Substitutions in a minibinder against a flavodoxin domain-containing protein

The target was a flavodoxin domain-containing protein from Lactococcus lactis.

Target sequence: MRTLIAYAGKTGNTAKCARKLAIHLNQVTLVDLNAEVVNPKDFDAVIVASPVYSHKFERSVGSFLKKYQEILQTKPFAAFVTMVEYDSFTKVIKKEIAEPLRKKAVAIANFGGEVNNSTPFN

Starting binder sequence: MLTYEEKLEKLKEAGKKKGIPEENIEDAAILLFLKDYFGIDPEKLMKDFNLPGVSPDFEFLEKAYDKIKEQ

In silico complex, binder last:
Amino acid sequence: MRTLIAYAGKTGNTAKCARKLAIHLNQVTLVDLNAEVVNPKDFDAVIVASPVYSHKFERSVGSFLKKYQEILQTKPFAAFVTMVEYDSFTKVIKKEIAEPLRKKAVAIANFGGEVNNSTPFN
Amino acid sequence: MLTYEEKLEKLKEAGKKKGIPEENIEDAAILLFLKDYFGIDPEKLMKDFNLPGVSPDFEFLEKAYDKIKEQ
Repeated sequence: MRTLIAYAGKTGNTAKCARKLAIHLNQVTLVDLNAEVVNPKDFDAVIVASPVYSHKFERSVGSFLKKYQEILQTKPFAAFVTMVEYDSFTKVIKKEIAEPLRKKAVAIANFGGEVNNSTPFN
Repeated sequence: MLTYEEKLEKLKEAGKKKGIPEENIEDAAILLFLKDYFGIDPEKLMKDFNLPGVSPDFEFLEKAYDKIKEQ
């Protein structure tokens, strides 16, 4: 199963989360949406990963979700955010992922504001 | 086929009857769904993302999830 991980964030926690997820997948393509163009049609499953600033996904992730909403609804889809405002998680997800896609997602999660490199904290 | 939201709600029902905090059920659901759909080992993922480790509550929810999948 070929999995796309489409993320945004050149130096941030989101890129670290995307790389950690990729280690656990056999057939994965990592794409930074700020650096590359990708069509999710070419993959069997799709994961998006985004930081959240001001209750919005990073712009390239938001645009990707909007552009490819119908294709993503036909495939296993997961979304991960890296946000410190845990109480806002559900509100942001409902705002930024259209209901048909959100209902078909296989997982939607917040990995927190920081993925630890050497300690047990978020 | 049950949707993500339907599976999550059924898992919450089972976990709440067992007395598991909703937050812990939701964390476990993420791990179980990633294992089911992407083949990711929950134990390794828990360590990488500093999530709750394997516990009796996780084992209960895993069994409940397996039954939910058969529906």

All structures and binding outcomes described here were predicted by computation, and none was measured.

1. The substitution K44->R, in the binder's third helix, ranked level with the starting design, which remained the reference. K44 had rested against target H24, whereas the arginine only grazed target I23 and H24. Binder I30 also gained a contact with target F111. Either long, positively charged side chain seemed acceptable here.

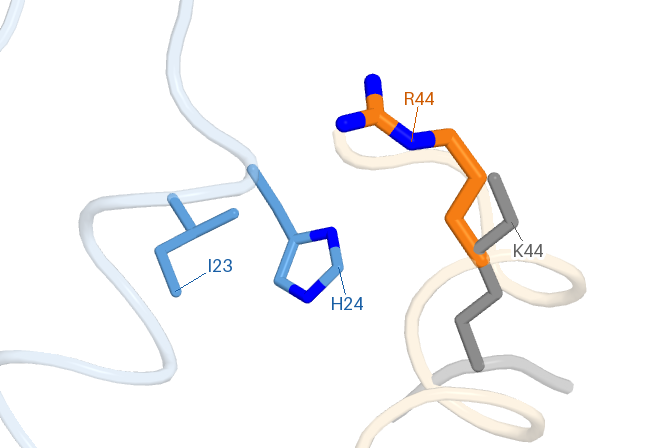
K44->R near target I23 and H24, with the old side chain in gray, the new one in orange and target residues in blue. Only one of the repeated predictions is pictured each time, with dashes for its possible hydrogen bonds; the discussion ignores those that don't recur across predictions.

2. Together, E5->D in the first helix and Y37->K in the second gave a predicted loss. In the reference, E5 formed a salt bridge with target R102 and Y37 lay against target V106. The variant could not be placed reliably on the target, so its contacts were unknown, and neither substitution could be blamed alone.

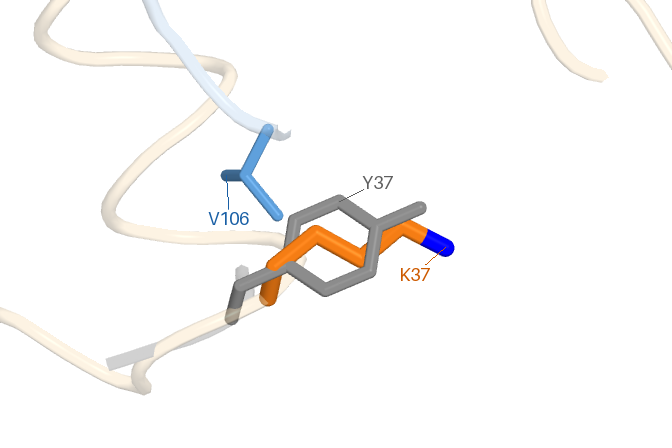
Y37->K, shown with target V106.

3. I40->H, in the loop after the second helix, scored below the reference. The isoleucine had packed against target H24 and L25, and the variant had no dependable binding geometry. A polar ring may have been a poor replacement for an aliphatic side chain there.

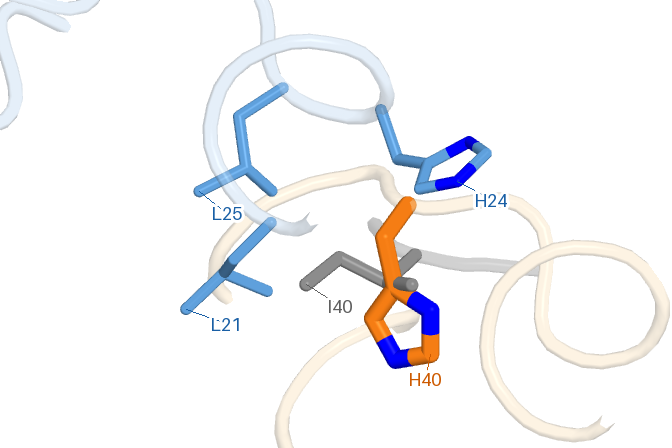
I40->H beside target L21, H24 and L25.

4. F33->S, in the second helix, produced a large predicted gain and became the reference. Where the phenylalanine had leaned on target V106, the serine hydrogen-bonded to that residue's backbone, and binder L45 now reached target L21. An accessible backbone group probably suited a small hydroxyl better than a bulky ring, whose removal may also have let the binder settle closer.

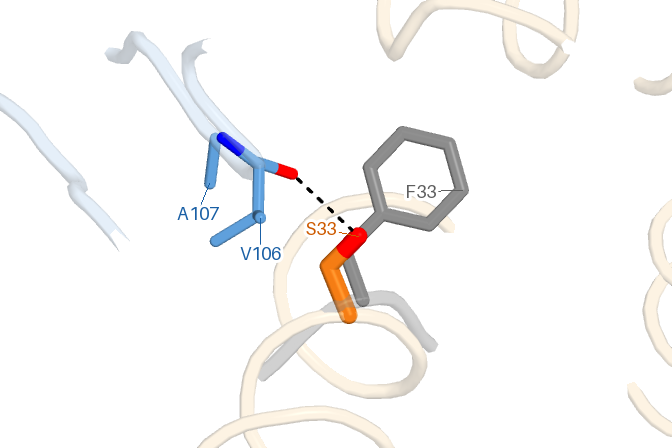
F33->S with target V106 and A107.

5. Predicted affinity decreased with D48->I, in the third helix. The aspartate had hydrogen-bonded to target H24 and, through its own backbone, to target K20. Isoleucine touched both residues but made neither bond, suggesting that nonpolar contact could not replace them. Although binder K44 gained packing on target H24, binder L31, I40 and L45 lost theirs on target F121, H24 and L21, respectively.

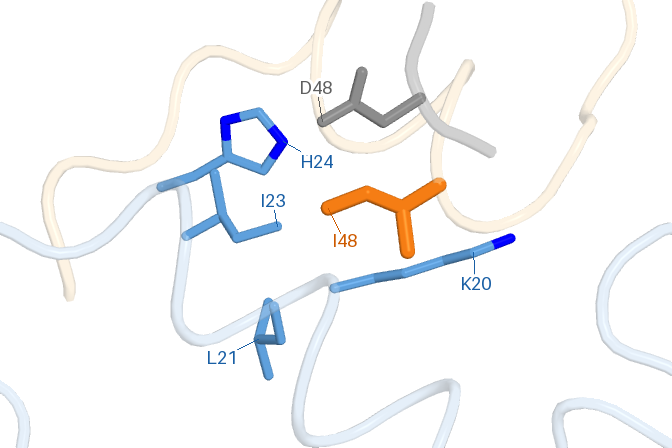
D48->I among target K20, L21, I23 and H24.

6. K44->T came out behind in the prediction. Threonine formed a hydrogen bond to target H24, which the lysine only brushed in this reference. However, binder L31 and L51 parted from target F121, and binder L45 from target L21. The new bond apparently did not repay the lost hydrophobic packing.

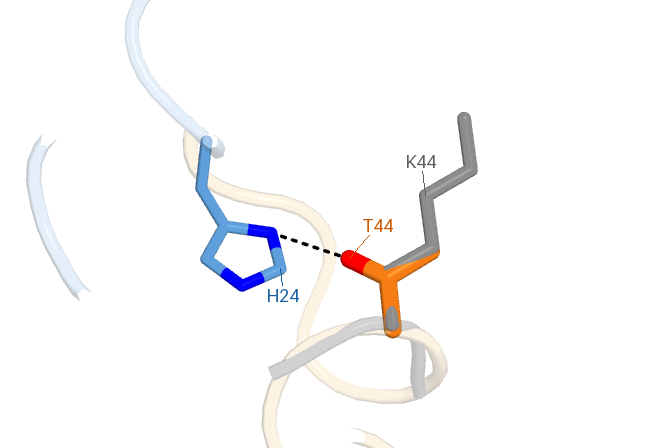
K44->T next to target H24.

7. Y37->Q ranked far lower than the reference. Glutamine still lay against target V106, and binder F49 gained target L21, but the leucine contacts lost in round 6 disappeared again. The broad tyrosine ring may have seated the binder in a way that a flexible polar side chain could not.

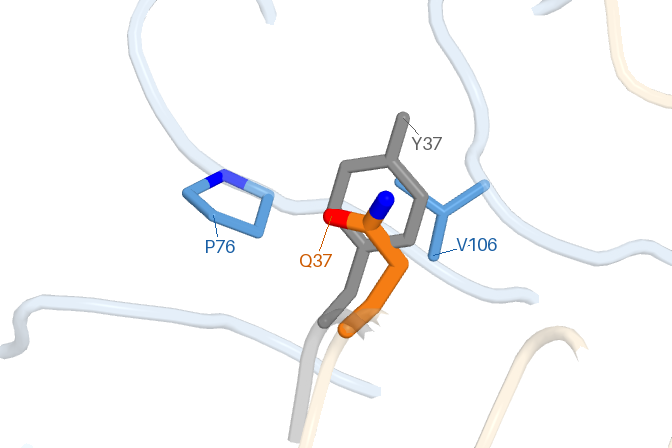
Y37->Q with target P76 and V106.

8. D48->N caused a large predicted loss. Asparagine kept the hydrogen bond and packing with target H24, but bonded to the backbone of target K20, where the aspartate had used its own backbone. Binder L31 lost target F121, and binder L45 lost target L21. Altered bonding geometry may have mattered, though the contacts did not explain the size of the loss.

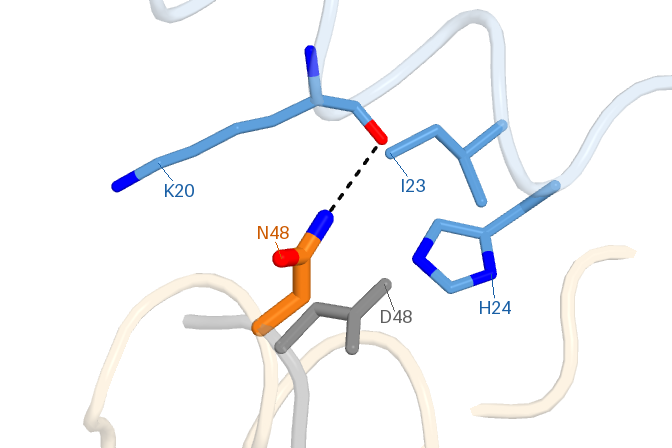
D48->N beside target K20, I23 and H24.

9. With I40->R, the design scored far below the reference. Isoleucine had nestled among target L21, H24 and L25, and no trustworthy arrangement emerged for the arginine variant. In line with round 3, this leucine-lined patch seemed to disfavor polar or charged groups.

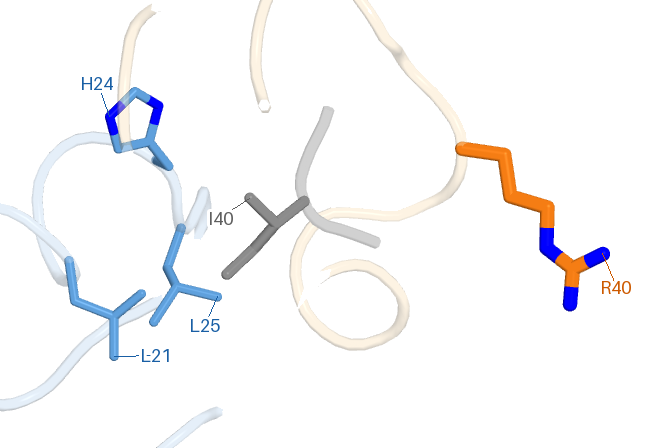
I40->R, superimposed on the earlier design's pose, with target L21, H24 and L25.

10. P52->E, in the fourth helix, ranked higher and was carried forward. Neither residue touched the target consistently, and the only other change was that binder F38 lost target V106, so the contacts did not account for the result. Replacing proline may have favored the binder's own helix.

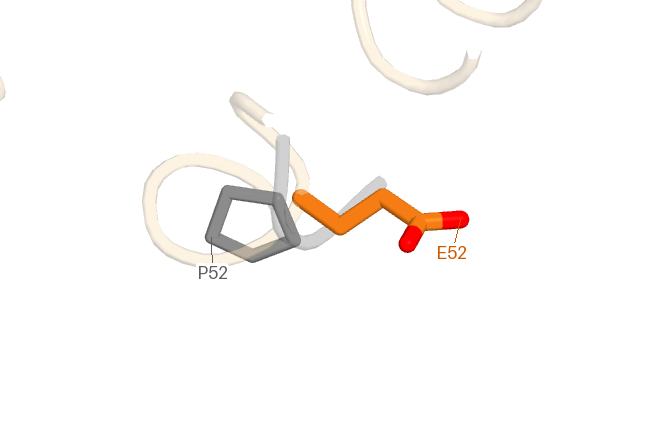
P52->E, with no target residue near enough to draw.

11. F49->Y, in the third helix, lowered predicted affinity. Phenylalanine had fitted against target C17, K20, L21, F111 and P120. Tyrosine hydrogen-bonded to the backbones of target C17 and L21 and packed against target K20, P120 and F121, while binder L45 lost target L21. Accommodating the hydroxyl probably disturbed the ring's fit in this largely nonpolar pocket.

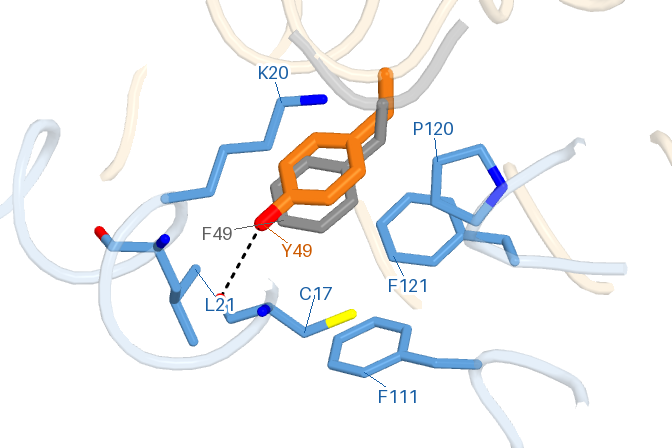
F49->Y among target C17, K20, L21, F111, P120 and F121.

12. I30->V, in the second helix, came out ahead in the prediction and became the reference. Valine retained the packing on target F80 and F121 and gave up that on target A109. The smaller branched side chain may have fitted more comfortably beside the aromatic rings, although no new contact confirmed this.

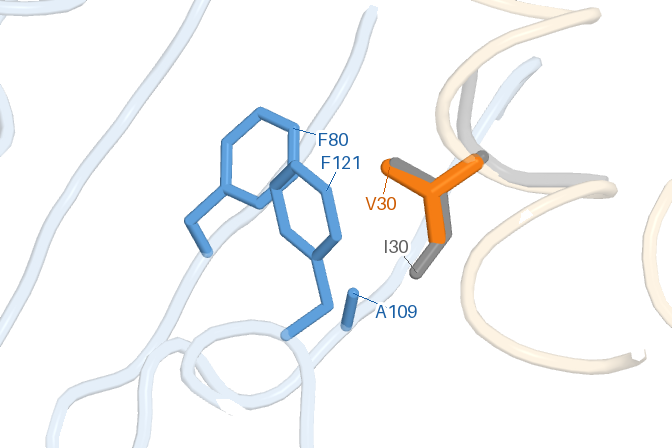
I30->V with target F80, A109 and F121.

13. N50->G, in the loop before the fourth helix, left the prediction essentially unchanged and was not retained. Neither residue made a lasting contact with the target, so the side chain probably contributed little.

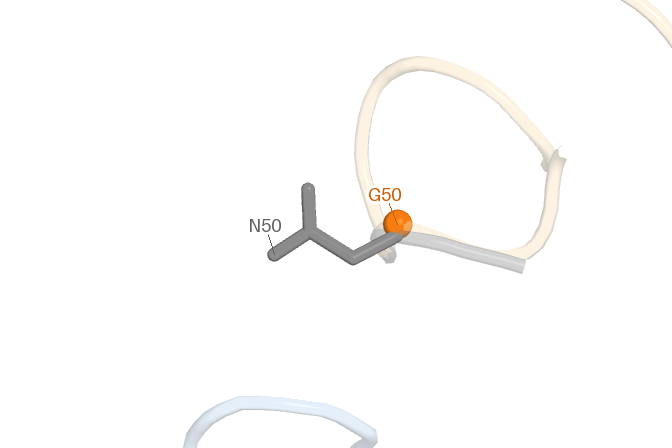
N50->G, with no target residue within drawing distance.

14. F38->M, in the second helix, scored below the reference. The ring had spanned target T3, L25, A45, I47 and A78. Methionine kept only A45 and I47 from this set and added target P76. Though also hydrophobic, the slender chain presumably covered this surface, formed mostly by strands, less fully.

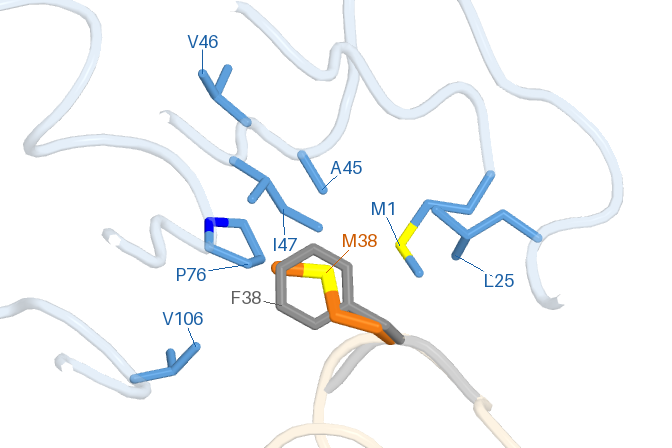
F38->M amid target M1, L25, A45, V46, I47, P76 and V106.

15. Predicted affinity increased when I40->M and D48->S were made together, and both entered the reference. Methionine kept target H24 and L25 and also reached target L21. Serine preserved the aspartate's hydrogen bonds to target K20 and H24, without the packing on H24. Binder F38 gained target V46, while binder L45 and F49 lost target L21 and C17, respectively. Neither substitution could be credited alone, but a negative charge at position 48 appeared dispensable in this combination.

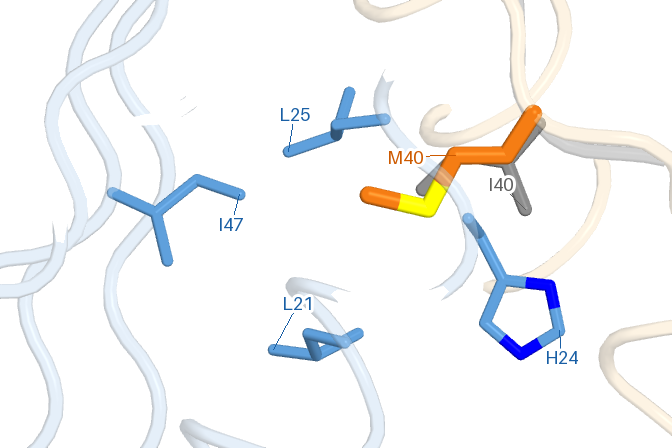
I40->M with target L21, H24, L25 and I47.

16. M40->N fell far behind in the prediction. Asparagine touched target L25 but no longer L21 or H24. Nearby contacts rearranged: binder F38 traded target V46 and A78 for L25, binder L31 left target F121, and binder S48 and F49 gained packing on target H24 and C17, respectively. Like histidine and arginine, the amide seemed too polar for this site.

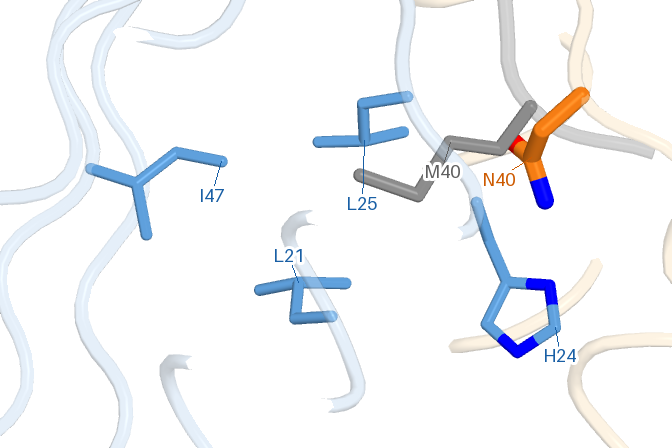
M40->N beside target L21, H24, L25 and I47.

17. D27->W, in the second helix, ranked about even with the reference and was not adopted. Aspartate had only skimmed target P120 and F121, whereas tryptophan packed against target F111. Binder Y37 gained target P76, but binder V30 and L31 both lost target F121, so the changes may have cancelled out.

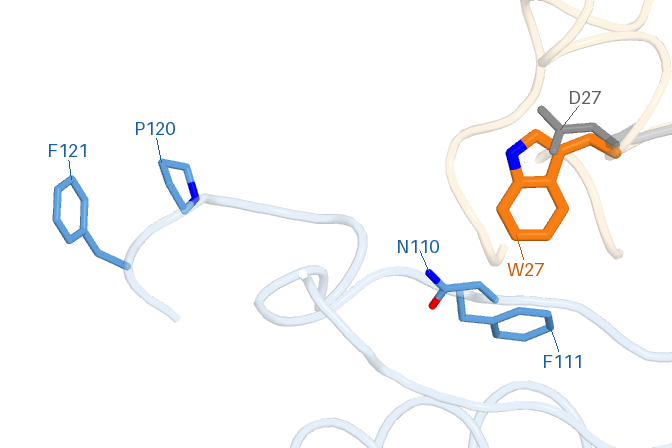
D27->W near target N110, F111, P120 and F121.

The best design came from round 15 and carried F33->S, P52->E, I30->V, I40->M and D48->S. It ranked far higher than the starting design, and its interface was predicted with confidence.

Final binder sequence: MLTYEEKLEKLKEAGKKKGIPEENIEDAAVLLSLKDYFGMDPEKLMKSFNLEGVSPDFEFLEKAYDKIKEQ

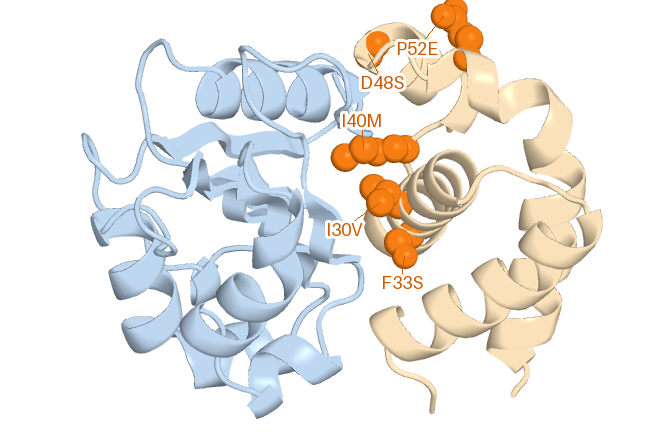
The whole final complex, with the target in pale blue, the binder in pale orange and side chains that differ from the start as orange spheres.

Against this target, the predictions favored broad hydrophobic coverage with a few well-placed hydrogen bonds. Aromatic side chains were preferred at binder Y37, against target V106; at binder F38, over target A45, I47 and A78; and at binder F49, among target K20, L21, F111 and F121. Binder position 40 called for a nonpolar chain, methionine or isoleucine, beside target L21, H24 and L25. Valine was preferred to isoleucine at binder position 30, where it joined binder L31, L34 and L51 in covering target F80 and F121.

The favored polar contacts came from a small serine at binder position 33, bonded to the backbone of target V106, and from aspartate or serine at binder position 48, bonded to target K20 and H24. That second serine was introduced only alongside M40. Away from the contacts, glutamate was preferred to proline at binder position 52.

The predictions argued against polar residues at binder position 40, flexible replacements for the rings at 37 and 38, isoleucine or asparagine at 48, threonine at 44 and tyrosine at 49. The last two suggested that a new hydrogen bond was not worth having when it came at the expense of surrounding packing.